Client: The target is an Imm33 domain-containing immunity protein from Myroides.

Target sequence: MNQNNNNNIPAEKNLVGDIGFCLASGKIMILGEKVDYMYREEPNSDTDSGWRFLSNTEDEEYLDNPENSQIYSVNAVAHNDMAIIPYLKSPVGSELVRVEGTDEFEALD

Starting nanobody: QLQLVESGGGLVQAGGSMRLSCAASRNVRPGPTGWHRQAPGKQRELVAKISVRSTDYADSVKGRFTISRDNTKNTVYLQMNSLKVEDTAVYYCAAVLLFDSEQYWGQGTQVTVSS

Predicted complex (target, then binder):
């Protein structure tokens, strides 16, 4: 059906299903860096997937500024980095790091 | 809120070893977690820091101290070997919860190295 007024662009393809929202670093979402570290914690709300995404290029000063970490749909993060998609059903408590030079993630102990 | 509790400090002779523990009230692996120390009359200094992919050490402790963690216990450790009198200080654990703009500190644990 027609999407109206505040969308001058096509509706974004849903790559991830109805998984909800997440927190992600501005390094990923603003600067376009790949997800290097992703972890799932207890959701803060009914719409929170629990996923948190970092590029692992953030230093403490970057992370101390709340503008550098914001709420996004998980779908938006997946559009920036499709490599996360196979892992999004991982349970709360999961921690995954990208295998350097690949699109695969491995679990941390 | 995040609570950090240090333990394991005490008196040790120079050349000895000691392991400090920092128990966190929730998971801190994703954020930078580390140990700082403050000797009397000196500024607090970073000793060791652990992140997801890396560890970092002050030059004065490289090769002698090792930071590690056990995520199943939400605990970060500092193994201190070949201790020197100069290592005498109060040691503090510090952590940042990712996507939280504040750094959290423990109460500190005293390490005293006698000659």

Consultant: All structures and binding effects here are computed predictions, not measurements.

Client: Numbering each chain sequentially, what does Arg53→Lys in the nanobody's CDR2 loop do?

Consultant: Predicted affinity decreases. Lysine keeps the positive charge, but neither version can be placed reliably on the target, so contacts cannot explain the difference. The starting sequence remains the working design.

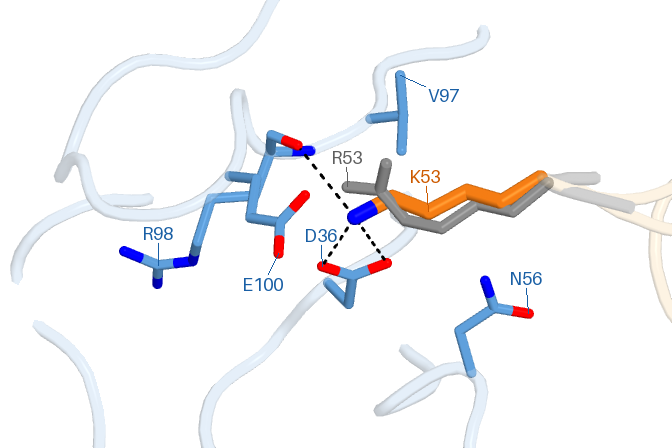
Arg53→Lys near target Asp36 and Arg98, with the old side chain gray, the new one orange and target residues blue. Dashes in these pictures mark polar contacts in a single prediction; only those that persist from model to model count as bonds in the text.

Client: What about Pro32→Leu in CDR1?

Consultant: The modelled interface improves, and this becomes the working design. The nanobody now has a credible position, with Leu32 against the target's Asp59, Glu60 and Leu63. Leucine reaches farther than proline, which probably lets it meet Leu63 and the nonpolar parts of the acidic side chains.

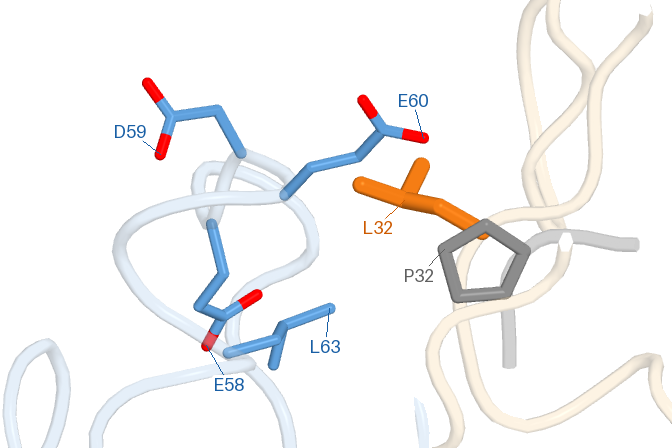
Pro32→Leu beside target Asp59, Glu60 and Leu63.

Client: With Leu32 in place, how does Arg53→Phe fare?

Consultant: It is predicted to bind far worse. Arg53 lies against the target's Asp36, forms a salt bridge with it and hydrogen-bonds to the backbone of target Arg98. Phenylalanine can make neither polar interaction, which may be why the nanobody's placement becomes uncertain.

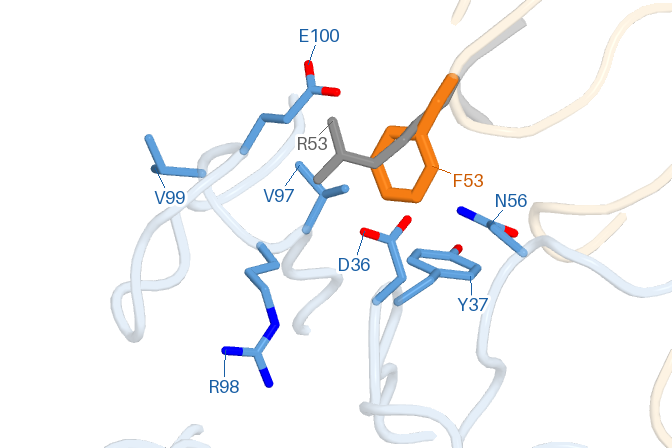
Arg53→Phe overlaid on the working design's pose, near target Asp36 and Arg98.

Client: And a polar ring there, Arg53→His?

Consultant: Predicted affinity decreases sharply, and no dependable binding mode emerges. Histidine can form hydrogen bonds, but it is shorter than arginine and mostly neutral, so it probably cannot link the target's Asp36 and Arg98 in the same way. Arg53 stays.

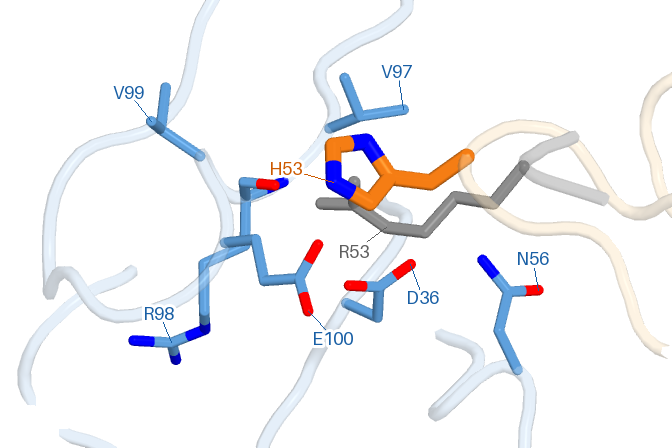
Arg53→His with target Asp36, Val97 and Arg98.

Client: What happens with Ser101→Pro in CDR3?

Consultant: The modelled interface deteriorates badly. Ser101 rests against the target's Pro66, whereas the variant has no well-defined position. Proline removes the hydroxyl and restricts the backbone, either of which could unsettle this stretch of loop.

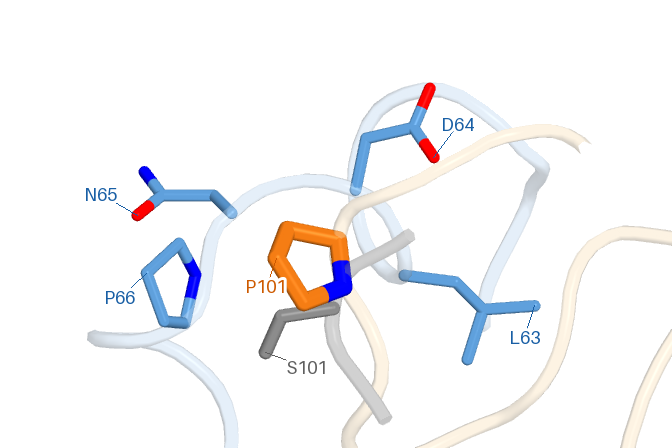
Ser101→Pro near target Asp64 and Pro66.

Client: Does Phe99→Tyr, in the same loop, make a difference?

Consultant: It is predicted to diminish binding greatly. Phe99 nestles among the target's Leu23, Ala24, Arg52 and Ser69, and with tyrosine the arrangement is no longer trustworthy. The site may lack room for the added hydroxyl, or bury it without a partner.

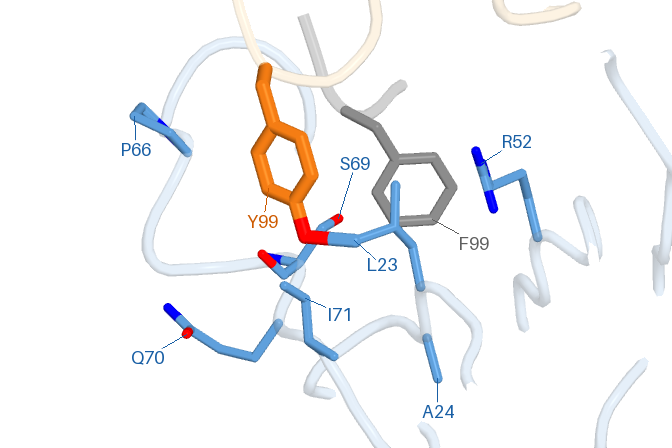
Phe99→Tyr among target Leu23, Ala24, Arg52 and Ser69.

Client: How about Gln103→Thr, farther along CDR3?

Consultant: That variant is predicted to bind worse. Gln103 only grazes the target's Glu60 and Asp64, and the shorter threonine keeps just a faint contact with Asp64. Lost reach may matter, though such marginal contacts explain little.

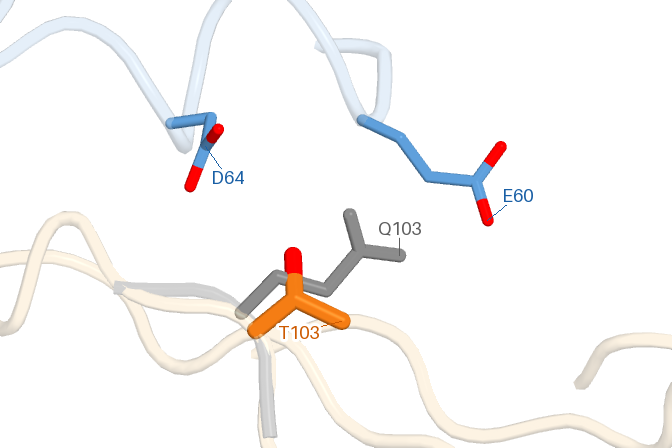
Gln103→Thr with target Glu60 and Asp64.

Client: What does Ser101→Asp do?

Consultant: Predicted affinity decreases steeply. Serine's contact with target Pro66 gives way to an unresolved placement. Aspartate may be repelled by the target's nearby Asp64, but since uncharged proline also fares badly, serine's small size or backbone preferences could matter too.

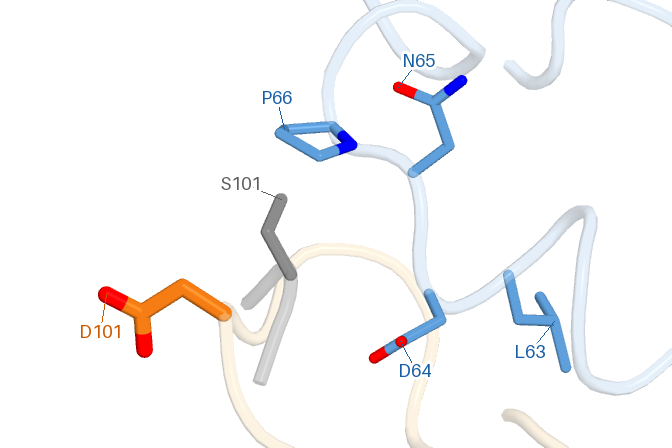
Ser101→Asp beside target Asp64, Asn65 and Pro66.

Client: The next step is Arg29→Tyr in CDR1. How does it compare?

Consultant: It is predicted to bind much worse. Arg29 forms a salt bridge with the target's Glu95, leans on its Leu108 and hydrogen-bonds to the backbone of its Asp109. The tyrosine variant cannot be positioned with confidence, plausibly because a rigid, neutral ring suits this acidic patch poorly.

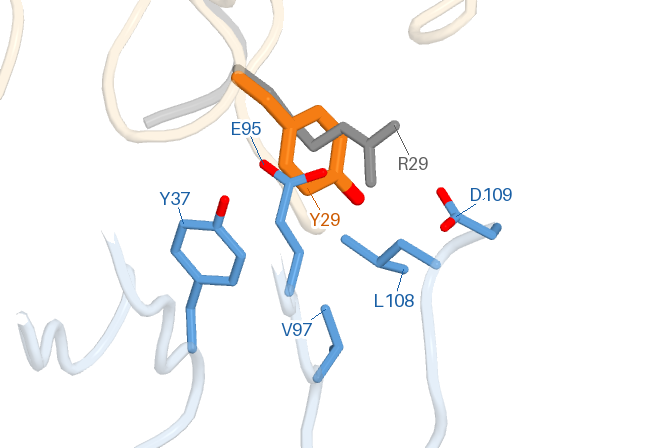
Arg29→Tyr near target Glu95, Leu108 and Asp109.

Client: And Leu98→Pro in CDR3?

Consultant: Predicted affinity increases greatly, so the working design now carries Pro98 alongside Leu32. Leu98 touches the target's Leu54 and Leu63, while proline at this step touches only Leu54, so the contacts don't account for the gain. Proline may instead hold the loop in a shape that presents the neighbouring Phe99 well.

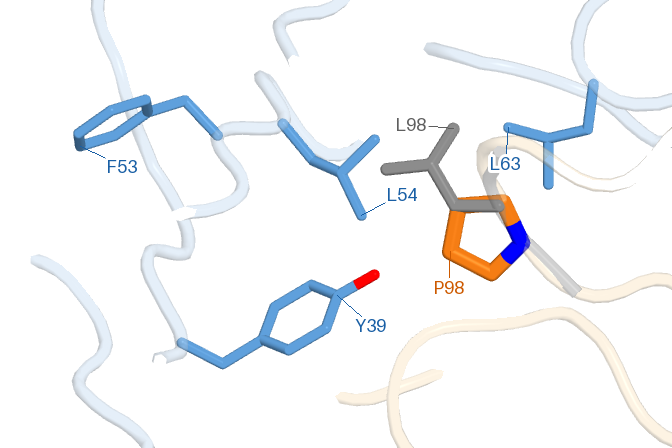
Leu98→Pro with target Leu54 and Leu63.

Client: What comes of Pro30→Trp in CDR1?

Consultant: The modelled interface deteriorates severely. Pro30 sits against the target's Tyr37 and Tyr39, and proline rings generally pair well with aromatic faces. With tryptophan, no convincing complex forms in the prediction. It is probably too bulky, and the loop may also miss proline's rigidity.

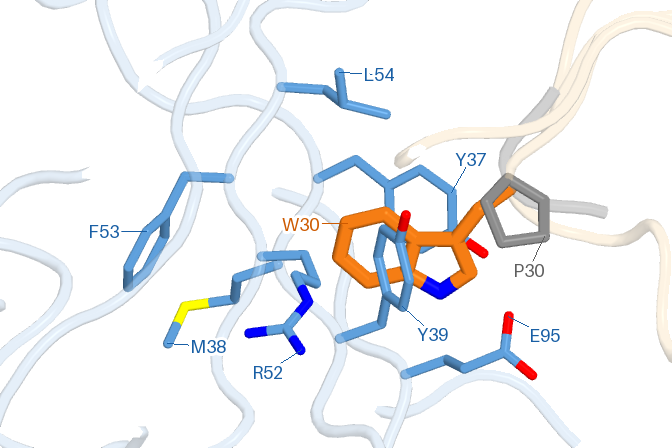
Pro30→Trp overlaid on the working design's pose, near target Tyr37 and Tyr39.

Client: How does Arg29→Met turn out?

Consultant: This edit is predicted to diminish binding. Methionine keeps the contact with target Leu108 but loses the salt bridges that arginine now makes with Glu95 and Asp109. Elsewhere, the nanobody's Val52 picks up target Leu108, and its Arg53 picks up target Asn56 and Glu100, without making up the loss. Together with the tyrosine result, this suggests that the positive charge matters.

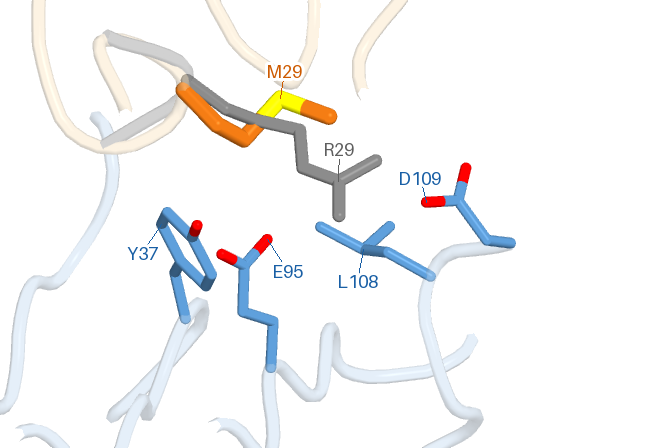
Arg29→Met beside target Glu95, Leu108 and Asp109.

Client: What about Asn27→Asp, also in CDR1?

Consultant: There is a large decrease in predicted affinity. Asn27 hydrogen-bonds to the target's Glu95. Aspartate has nearly the same shape, but replaces the donating amide with a negative charge close to that glutamate, likely turning attraction into repulsion.

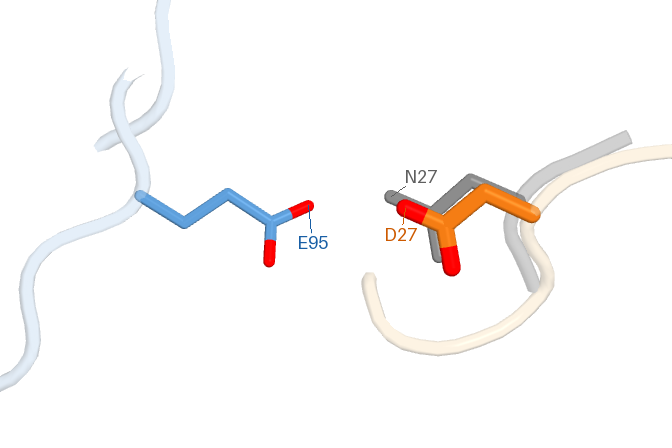
Asn27→Asp next to target Glu95.

Client: And Phe99→Val in CDR3?

Consultant: The nanobody is predicted to bind far worse, and where it sits becomes unclear. In the working design, Phe99 contacts target Leu54 as well as Leu23, Ala24, Arg52 and Ser69. Valine is hydrophobic but probably too small to span them. With tyrosine also disfavored, the site appears to select for both size and a nonpolar ring.

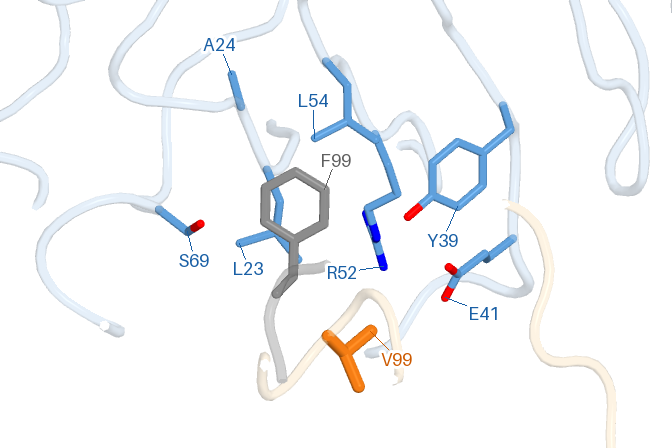
Phe99→Val overlaid on the working design's pose, among target Leu23, Ala24, Arg52, Leu54 and Ser69.

Client: What does Leu32→Phe do in CDR1?

Consultant: It is predicted to boost binding, and joins the working design. Phenylalanine retains leucine's contacts with target Asp59, Glu60 and Leu63 and adds Glu58, while the nanobody's Arg29 gains packing against target Glu95. The broader ring probably covers this surface more fully.

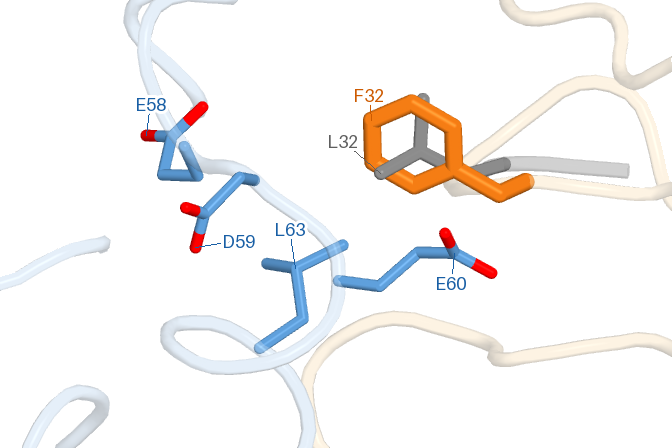
Leu32→Phe with target Glu58, Asp59, Glu60 and Leu63.

Client: How about Lys49→Arg in CDR2?

Consultant: Predicted affinity is essentially unchanged, so Lys49 stays. Both residues form a salt bridge with the target's Glu60. Arginine also rests against that residue, to no evident benefit, suggesting that the shared charge is what counts.

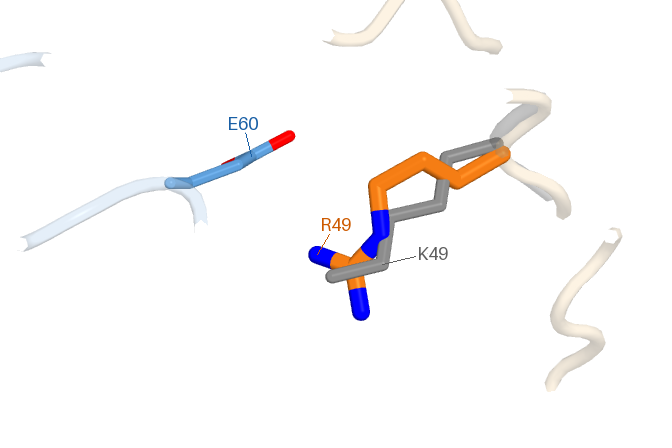
Lys49→Arg beside target Glu60.

Client: Which design ranks best overall?

Consultant: The one carrying Pro32→Phe and Leu98→Pro relative to the start. It is predicted to bind far better than the starting nanobody, with a confidently modelled interface.

Its sequence: QLQLVESGGGLVQAGGSMRLSCAASRNVRPGFTGWHRQAPGKQRELVAKISVRSTDYADSVKGRFTISRDNTKNTVYLQMNSLKVEDTAVYYCAAVLPFDSEQYWGQGTQVTVSS

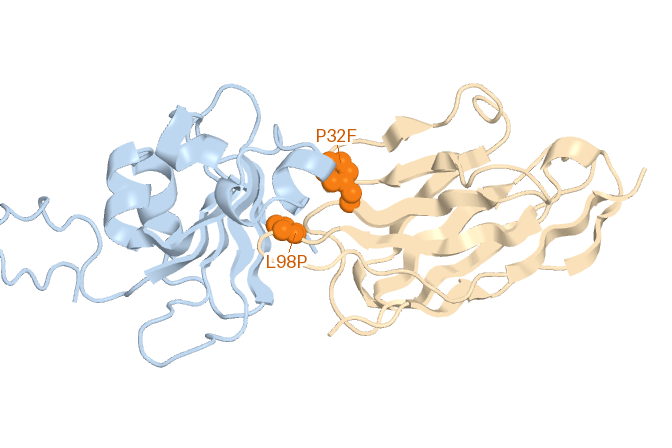
The whole complex, with the target pale blue, the nanobody pale orange and its changed side chains, Phe32 and Pro98, as orange spheres.

Client: So what does this target want from a binder?

Consultant: The predictions favor closely fitted nonpolar rings, supported by positive charges facing the target's acidic residues. On the nanobody, position 99 prefers phenylalanine for the site around target Leu23 and Leu54, and position 32 prefers a large hydrophobic side chain, with phenylalanine ahead of leucine. Proline suits position 30, against target Tyr37 and Tyr39, and position 98, which in the best design meets target Leu54 and Leu63. The nanobody's Val52 also contacts target Tyr37, though no edit tests it.

Among the polar contacts, the models favor arginine at 29 for target Glu95, arginine at 53 for target Asp36, a neutral hydrogen-bond donor at 27 for target Glu95, and either lysine or arginine at 49 for target Glu60. They argue against replacing those arginines at 29 and 53, placing aspartate at 27 or 101, crowding position 30, shortening Gln103, or swapping Phe99 for tyrosine or valine. Stiffening CDR3 depends on location: proline is predicted to boost binding at 98 and diminish it at 101.